The target is a DUF2019 domain-containing protein from Bacillota; "DUF" marks a domain of unknown function. The binder is a minibinder of 94 residues. The two starting sequences are these.

Target: MNKDMIELIEEFIENAIIHGKATYDGDYKRGNKAGDKLFEICQMMKENIGLAQNMLDILLCNDEPNVKIWACSIALDMGYKVIEVEKMLRKLSEMPEIGILGFDAKMILETMDKL

Starting binder: SSKEKLLKVIEKAIELLENGDLDEIDDVIDELFEAFKEFIKDVASDLTREEYFELKEDARRAVGMLYWAGKGKDVDVDDAIKSLENIIEKYVDR

Backbone model:
Amino acid sequence: MNKDMIELIEEFIENAIIHGKATYDGDYKRGNKAGDKLFEICQMMKENIGLAQNMLDILLCNDEPNVKIWACSIALDMGYKVIEVEKMLRKLSEMPEIGILGFDAKMILETMDKL
Amino acid sequence: SSKEKLLKVIEKAIELLENGDLDEIDDVIDELFEAFKEFIKDVASDLTREEYFELKEDARRAVGMLYWAGKGKDVDVDDAIKSLENIIEKYVDR
Repeated sequence: MNKDMIELIEEFIENAIIHGKATYDGDYKRGNKAGDKLFEICQMMKENIGLAQNMLDILLCNDEPNVKIWACSIALDMGYKVIEVEKMLRKLSEMPEIGILGFDAKMILETMDKL
Repeated sequence: SSKEKLLKVIEKAIELLENGDLDEIDDVIDELFEAFKEFIKDVASDLTREEYFELKEDARRAVGMLYWAGKGKDVDVDDAIKSLENIIEKYVDR
């Protein structure tokens, strides 16, 4: 695994966990900052499809709901593993214990057909 | 139109934030979610994939700020209003 890719995966996971925890804690400023960093990583992934697919293969397996949600959104935008990702999002959207993250998953799922 | 519906719901959300009428925010969140869904579906073919992703993330951020305002958190009202106004400027008024 490329050292730059490992650092991006670690940064992605770290910020997705911060973003998710901030959502539960109501710390919207910290959450927005983490979201902006995640968006920067997403832009880099869109510029390099091979890197993005390698990262997604790892990120989609992460146990943290918000890591999965961000990874699923990117995978759908890229048309990568769409059937599997739709299934993951459906499960996440039906999990009441993840709260507002379920709304995030629902939004992604309900807008995916426009691609 | 979905554009007009989204604008009306955003204006309703801003009014609630400005007036401190936080008890009604849960209903507005549901209305806003449905309005974004319809708007995103209507404009998706006109957006690049990057713009489409950005729109979804901006919508999620705005809904999140309203969610926490409805939970009684000390949400910065000006930041929440700016988030909603940014969506109008970027996607509705284009």

The structures here are computed, and so are the effects on binding: presumably reasonable guesses from a prediction model, with nothing measured.

The site lies mostly on target helices. It offers greasy and aromatic side chains, among them Phe39, Trp70, Ile100, Phe103 and Met107, interspersed with acidic ones: Asp36, Asp77, Asp104, Glu110 and Asp113. The binder meets it mainly with helices 2 and 3. In the starting model, binder Phe53 lies among target Phe39, Cys42, Lys46 and Trp70, while binder Lys37 and Arg61 form salt bridges with target Glu110 and Asp36. Binder Trp68 covers target Thr23, Tyr24 and Gly26. Each round below tests one or two mutations on the working design, the best version so far.

## Round 1: K41H

On binder helix 2, K41H replaces a long, charged lysine with the shorter ring of histidine. Computed binding goes down, and the working design keeps Lys41. Before the change, Lys41 lies alongside target Lys114, a neighbor of the same charge. With histidine, the model settles on no dependable placement, so there are no new contacts to read. The old contact does not explain the drop, since leaving a like-charged neighbor should cost little.

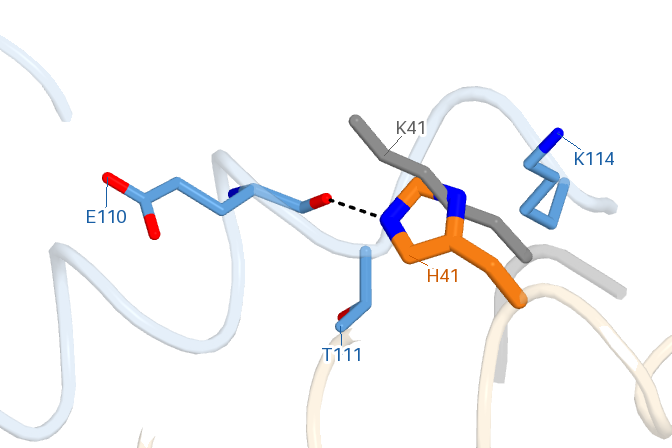
K41H with target residues Glu110, Thr111 and Lys114; the old side chain is gray, the new one orange and the target blue. These views use one predicted model apiece and draw its polar contacts as dashes; the text follows the consensus of the predictions, so the two can differ.

## Round 2: I40E and R60S

I40E puts an acid in place of a greasy side chain on helix 2, and R60S trims a long, charged one on helix 3. Together they send computed binding down, and neither is kept. In the working design, Ile40 rests against target Thr111, while Arg60 hydrogen-bonds to target His19 and lies along Asp104. The pair leaves no trustworthy pose. A likely factor is charge: the mutations add a negative group and remove a positive one at a site rich in acids. The round cannot say which matters more.

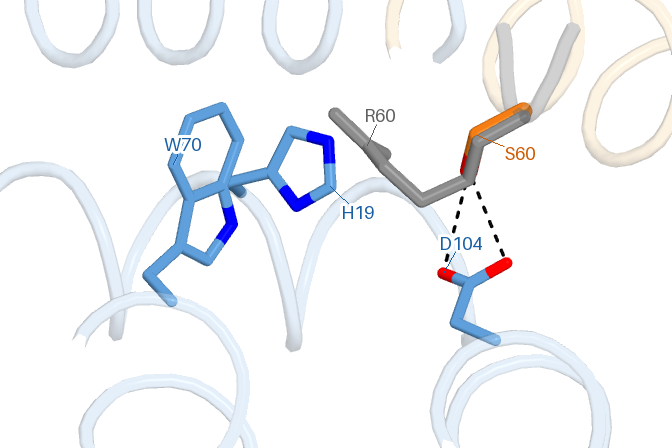
R60S, one of this round's two mutations, with target residues His19, Trp70 and Asp104.

## Round 3: K73F

In a binder loop, K73F exchanges a flexible charged side chain for a flat aromatic one. Computed binding stays about level, so the working design is left unchanged. Lys73 hydrogen-bonds to the backbone of target Asp25; Phe73 instead lies against Asp25 and Gly26. One modest contact seems to stand in for another. Elsewhere, binder Asp79 gains a salt bridge with target Lys29, while binder Phe33 loses its contact with Lys106.

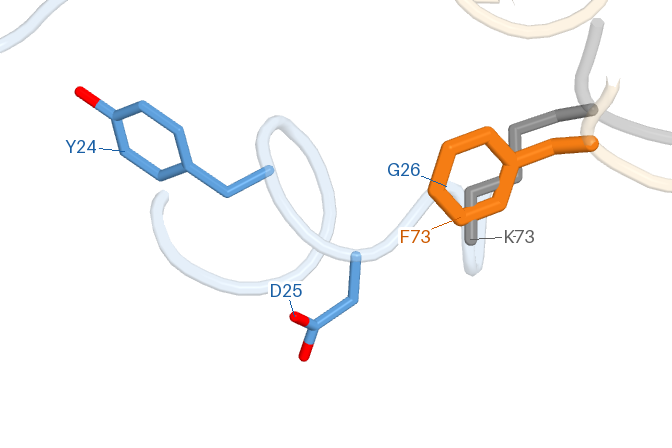
K73F with target residues Tyr24, Asp25 and Gly26.

## Round 4: G64F and V75M

G64F gives helix 3 a large aromatic side chain where there was none, and V75M lengthens a greasy side chain in a loop. Computed binding goes up by a large margin, and both mutations enter the working design. Gly64 has only a marginal contact with target Ile100. Phe64 reaches His19, Thr23, Ile100 and Asp104, probably because its bulk fills space that glycine leaves open. Met75 keeps the contact with target Tyr28 that Val75 already had. Most of the new contact therefore comes at position 64, but the two mutations were not tested apart, so the credit stays shared.

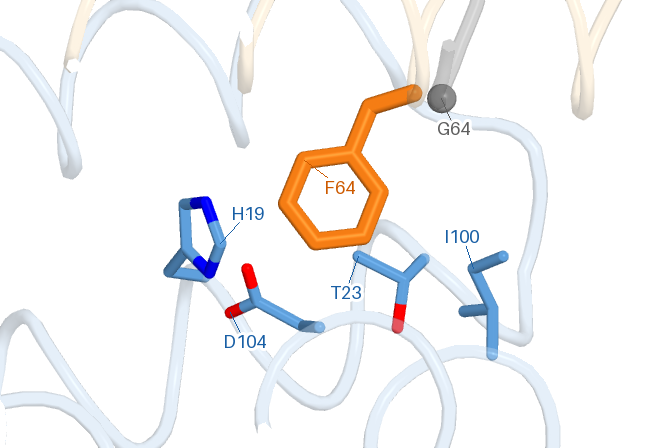
G64F with target residues His19, Thr23, Ile100 and Asp104.

## Round 5: R60K

R60K keeps the positive charge on helix 3 but changes the group that carries it. Computed binding goes down, and Arg60 stays. In the working design, Arg60 now forms a salt bridge with target Asp104 and lies against Met107 and Ile108. Lys60 holds the salt bridge and touches Trp70, but loses Met107 and Ile108. The charge survives and the outcome still worsens, which suggests that arginine's larger head group contributes through its contact with those greasy neighbors.

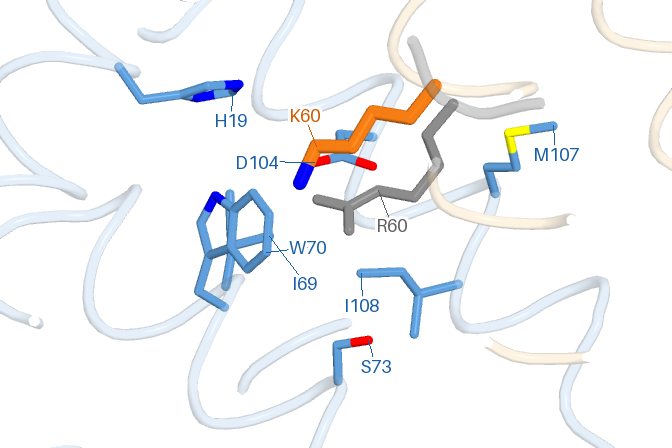
R60K with target residues His19, Ile69, Trp70, Ser73, Asp104, Met107 and Ile108.

## Round 6: E50L

E50L turns an acidic position near the start of helix 3 into a greasy one. Computed binding goes down, and Glu50 is retained. Glu50 has only a slight contact with target Gln43, and Leu50 makes a fuller one. More contact does not help here, perhaps because a greasy side chain gains little beside a polar glutamine. Binder Ile29 also loses its contact with target Phe103, and Arg60 leaves Met107 and Ile108.

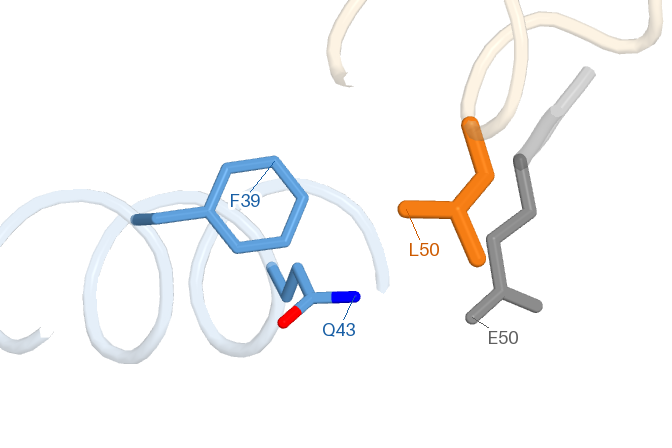
E50L with target residues Phe39 and Gln43.

## Round 7: R61K

One position along from Arg60, R61K is another exchange of arginine for lysine. Computed binding goes down, and the working design keeps Arg61. That arginine does three things: it forms a salt bridge with target Asp36, lies against Asn32 and hydrogen-bonds to Asn32's backbone. Lys61 manages only the salt bridge. Charge alone therefore seems insufficient, and arginine's ability to make several polar contacts at once probably matters.

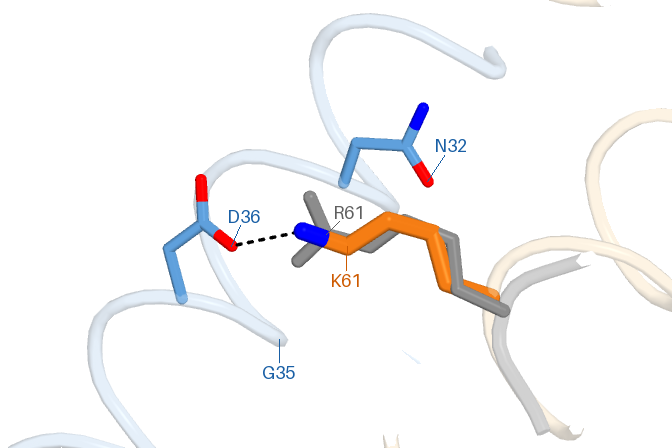
R61K with target residues Asn32, Gly35 and Asp36.

## Round 8: W68Y

W68Y, on helix 3, trades the largest aromatic side chain for a smaller one that carries a hydroxyl. Computed binding goes down, and Trp68 remains. Trp68 spreads over target Ala22, Thr23, Tyr24, Asp25, Gly26 and Tyr28. Tyr68 touches only Thr23 and Gly26, though it gains a hydrogen bond to Thr23's backbone. The likely reason is size: one added hydrogen bond does not appear to repay the lost surface.

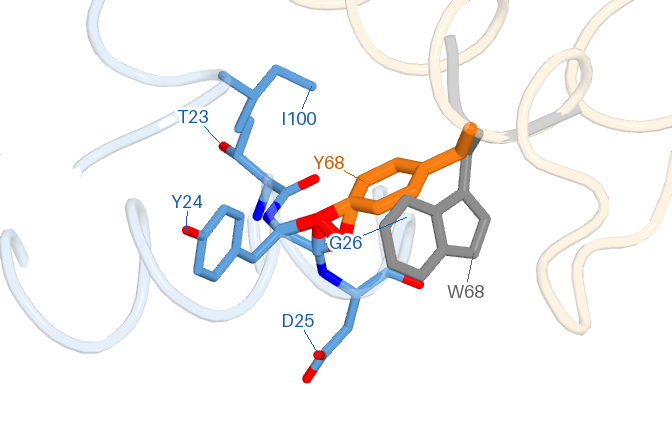
W68Y, with the old binder laid onto the new pose, and target residues Thr23, Tyr24, Asp25, Gly26 and Ile100.

## Round 9: D74L

D74L places a greasy side chain in the loop between Lys73 and Met75. Computed binding goes down, and Asp74 stays. Asp74 has little to do with the target, making only faint contact with Gly26 and Tyr28, whereas Leu74 lies firmly against Tyr28. Judged by that contact alone, the mutation should help, so the contacts at this position do not explain the result. Arg60 does shift, losing Met107 and Ile108 while touching Trp70 and Asp104.

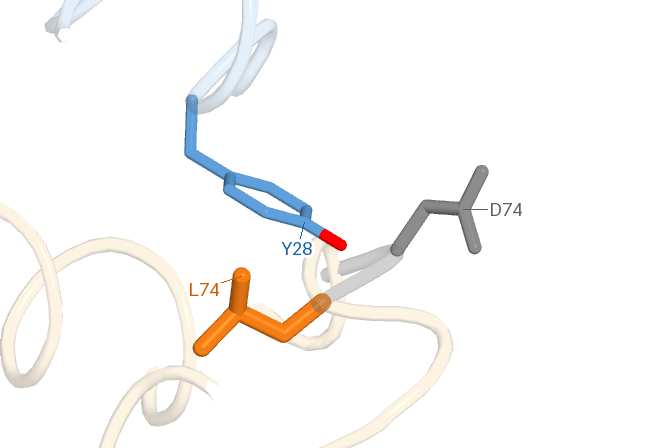
D74L with target residue Tyr28.

## Round 10: R61S

R61S cuts Arg61 back to a small, uncharged side chain. Computed binding goes down sharply, and the mutation is dropped. At stake are the salt bridge with target Asp36 and both contacts with Asn32. The model finds no reliable pose for the variant. Serine is polar but has neither the charge to pair with Asp36 nor arginine's length, which probably accounts for much of the loss.

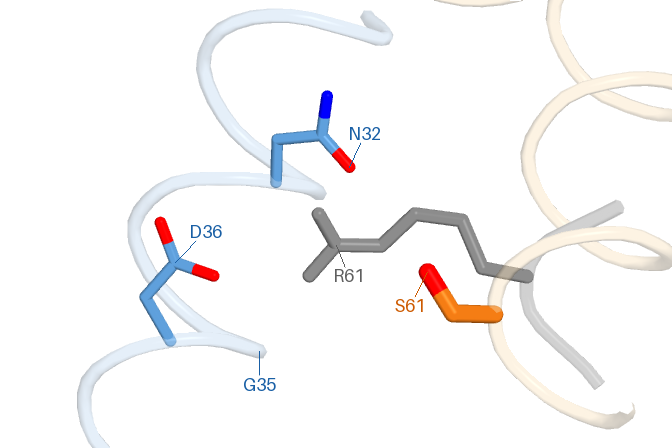
R61S with target residues Asn32, Gly35 and Asp36.

## Round 11: R61F

R61F keeps a large side chain at position 61 but makes it aromatic and uncharged. The result is a large fall in computed binding, and Arg61 is kept. As with serine, no clear pose emerges. Phenylalanine has the bulk that serine lacks, so size by itself does not seem to satisfy this spot. Next to target Asp36, the missing positive charge is the likelier problem.

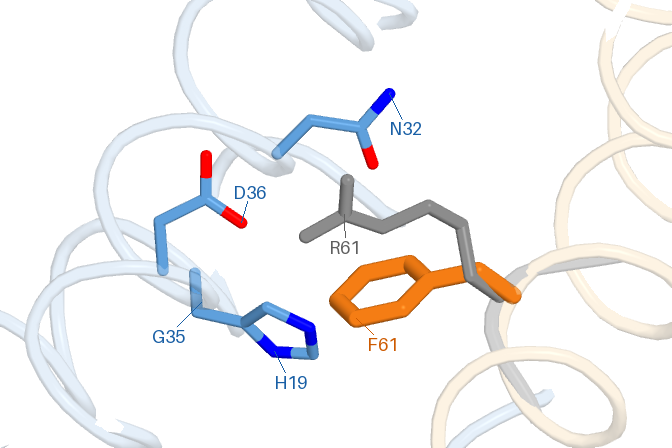
R61F, with the variant laid onto the earlier design's pose, and target residues His19, Asn32, Gly35 and Asp36.

## Round 12: E57H

In the middle of helix 3, E57H replaces an acidic side chain with an aromatic ring. Computed binding goes up by a large margin, and His57 joins the working design. Glu57 already touches target Phe39 and Trp70, and His57 touches the same two residues. The list of contacts therefore cannot account for the size of the gain. A plausible reading is that a ring suits two aromatic neighbors better than a charged acid does.

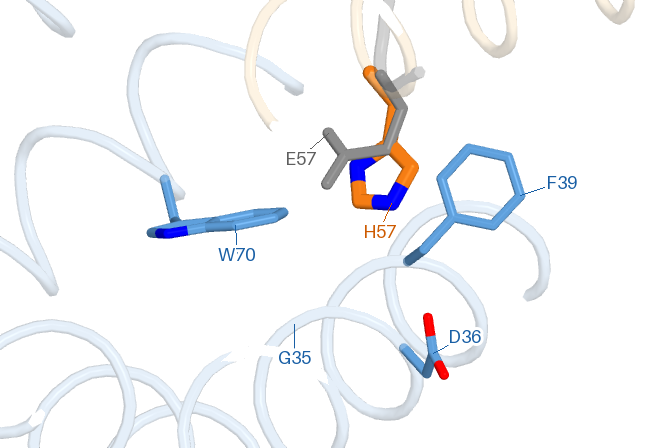
E57H with target residues Gly35, Asp36, Phe39 and Trp70.

## Round 13: Y52K

Y52K, also on helix 3, exchanges an aromatic side chain for a long, positively charged one. Computed binding goes up, and Lys52 is carried forward. Tyr52 hydrogen-bonds to the backbone of target Thr111; Lys52 gives that up for a salt bridge with Asp113. Opposite charges offer the simplest explanation. Nearby, binder Lys56 also pairs with Asp113 and touches Thr111, and binder Arg49 hydrogen-bonds to the backbone of Asp77. Arg61 loses its hydrogen bond to Asn32's backbone but keeps its other contacts.

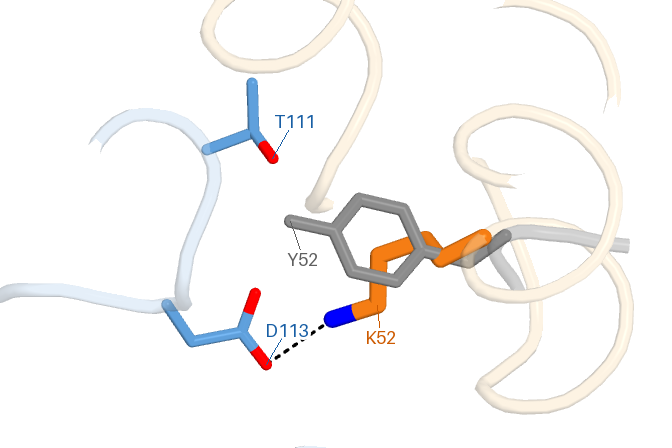
Y52K with target residues Thr111 and Asp113.

## Round 14: F33Y and R61L

F33Y adds a hydroxyl to an aromatic side chain on helix 2, and R61L makes position 61 greasy. Computed binding falls a long way, and the working design takes neither. Tyr33 gains a hydrogen bond to target Glu110 and keeps Phe103 and Met107, but loses Lys106. Leu61 has no salt bridge with Asp36 and little hold on Asn32. The loss of charge at 61 fits the earlier results there, but the pair leaves the effect of F33Y unknown. Salt bridges from Arg49 to Asp77 and from Lys56 to Asp113 vanish too.

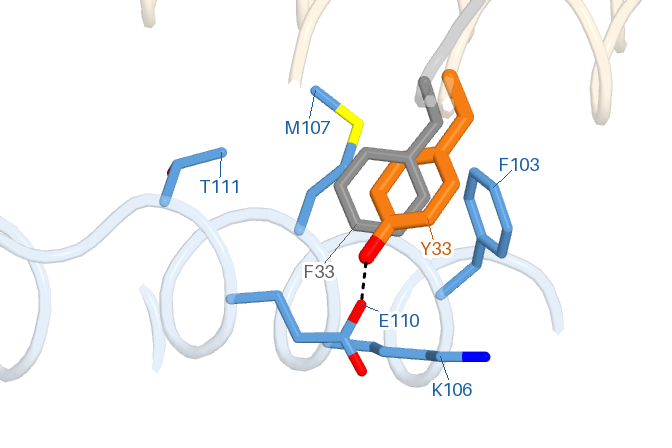
F33Y, one of this round's two mutations, with target residues Phe103, Lys106, Met107, Glu110 and Thr111.

## Round 15: F64H

F64H swaps one ring for a smaller, more polar one at position 64. Computed binding goes down, and Phe64 stays. Phe64 touches target His19, Thr23, Ile100, Leu101 and Asp104. His64 loses His19 and Leu101, though it gains a hydrogen bond to Asp104. The position seems to reward greasy bulk over an extra polar link. The salt bridge between Lys56 and Asp113 is also missing from this model.

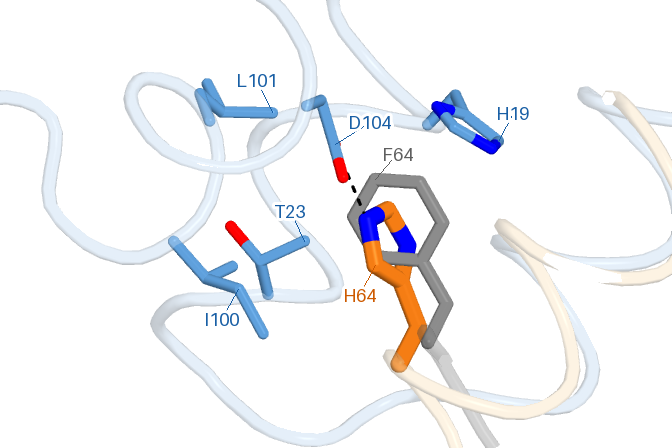
F64H with target residues His19, Thr23, Ile100, Leu101 and Asp104.

## Round 16: V63Y

Beside Phe64, V63Y turns a compact greasy side chain into a large aromatic one with a hydroxyl. Computed binding goes down sharply, and Val63 is kept. Val63 touches target Phe103 and Met107. Tyr63 keeps both and adds contact and a hydrogen bond with Asp104, so its own contacts look richer. The trouble shows elsewhere: Lys56 loses its salt bridge with Asp113, Arg60 loses Met107, and Tyr67 loses its hydrogen bond to Thr23's backbone. Perhaps the added bulk disturbs its surroundings.

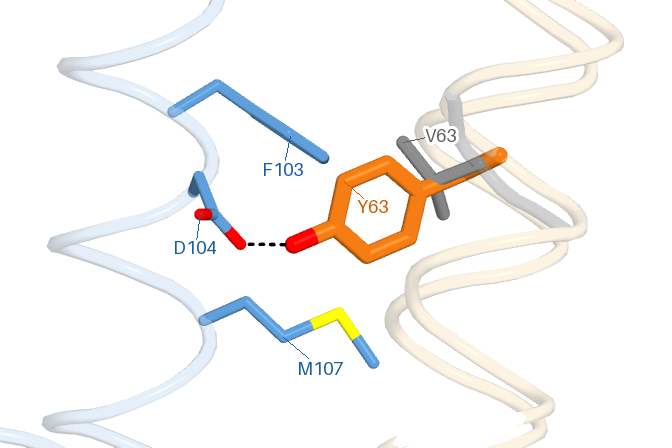
V63Y with target residues Phe103, Asp104 and Met107.

## Round 17: I29A

I29A shortens a greasy side chain on helix 2 to a single methyl group. Computed binding drops by a large margin, and Ile29 remains. Ile29 lies against target Phe103, and Ala29 has no lasting contact with the target, most simply because it is too small. Tyr67 moves onto Phe103 but gives up Thr23, and Val63 loses Phe103 as well.

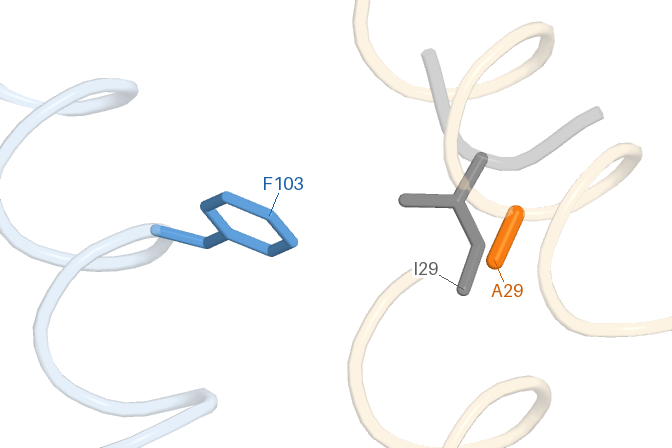
I29A with target residue Phe103.

## Round 18: I29F and K37R

I29F enlarges the side chain at position 29, and K37R exchanges one positive charge for another, both on helix 2. Computed binding goes down by a large margin, and neither is adopted. Locally both look sound: Phe29 touches target Ile100 as well as Phe103, and Arg37 keeps its salt bridge with Glu110 while adding Thr111. The losses lie elsewhere, including the Lys56 salt bridge with Asp113 and the contact between His57 and Trp70. The contacts cannot show which mutation is responsible.

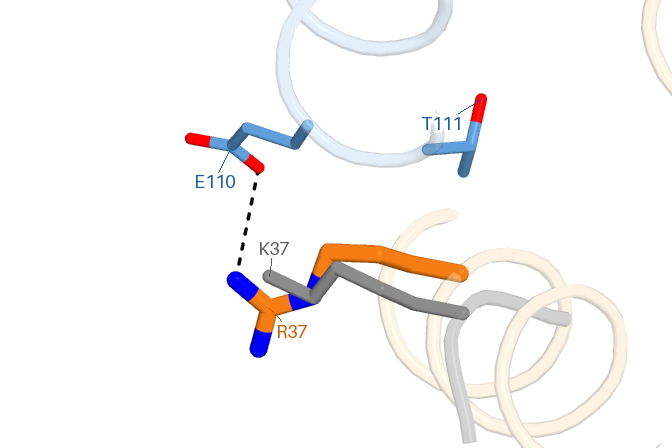
K37R, one of this round's two mutations, with target residues Glu110 and Thr111.

## The final design

The best design is the one from round 13. It differs from the start by Y52K, E57H, G64F and V75M, and its computed binding is far above the starting design's.

Final binder: SSKEKLLKVIEKAIELLENGDLDEIDDVIDELFEAFKEFIKDVASDLTREEKFELKHDARRAVFMLYWAGKGKDMDVDDAIKSLENIIEKYVDR

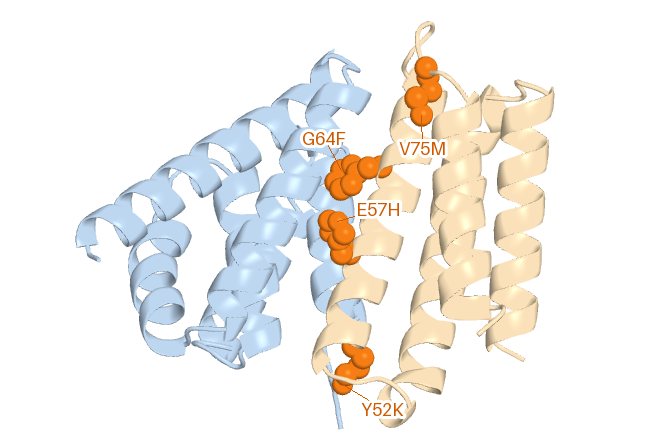
The whole final complex, with the target in pale blue, the binder in pale orange and the side chains that differ from the start as orange spheres.

## What this target wants from a binder

The predictions favor a helix 3 that carries most of the interface, matching greasy surface with greasy side chains and acids with positive charge. Position 64 favors a large, greasy ring: phenylalanine arrives with a large gain, shared with V75M, and histidine does worse. Position 68 favors the full breadth of tryptophan. Position 57 favors histidine over glutamate beside Phe39 and Trp70.

Facing the target's acids, arginine is favored at 61, where lysine, serine and phenylalanine all do worse, as does leucine paired with F33Y. Arginine is also favored over lysine at 60, and lysine over tyrosine at 52, near Asp113.

Against Phe103, the predictions favor side chains of moderate size: isoleucine over alanine at 29, and valine over tyrosine at 63. Phenylalanine at 29 was tried only alongside K37R, so its own effect is uncertain.

What to avoid is uncharged replacements at 61 and greasy ones at 50 and 74. Position 73 appears tolerant. Above all, a new local contact is not proof of a better design: E50L, D74L and V63Y each gain one, and each is predicted to bind less well.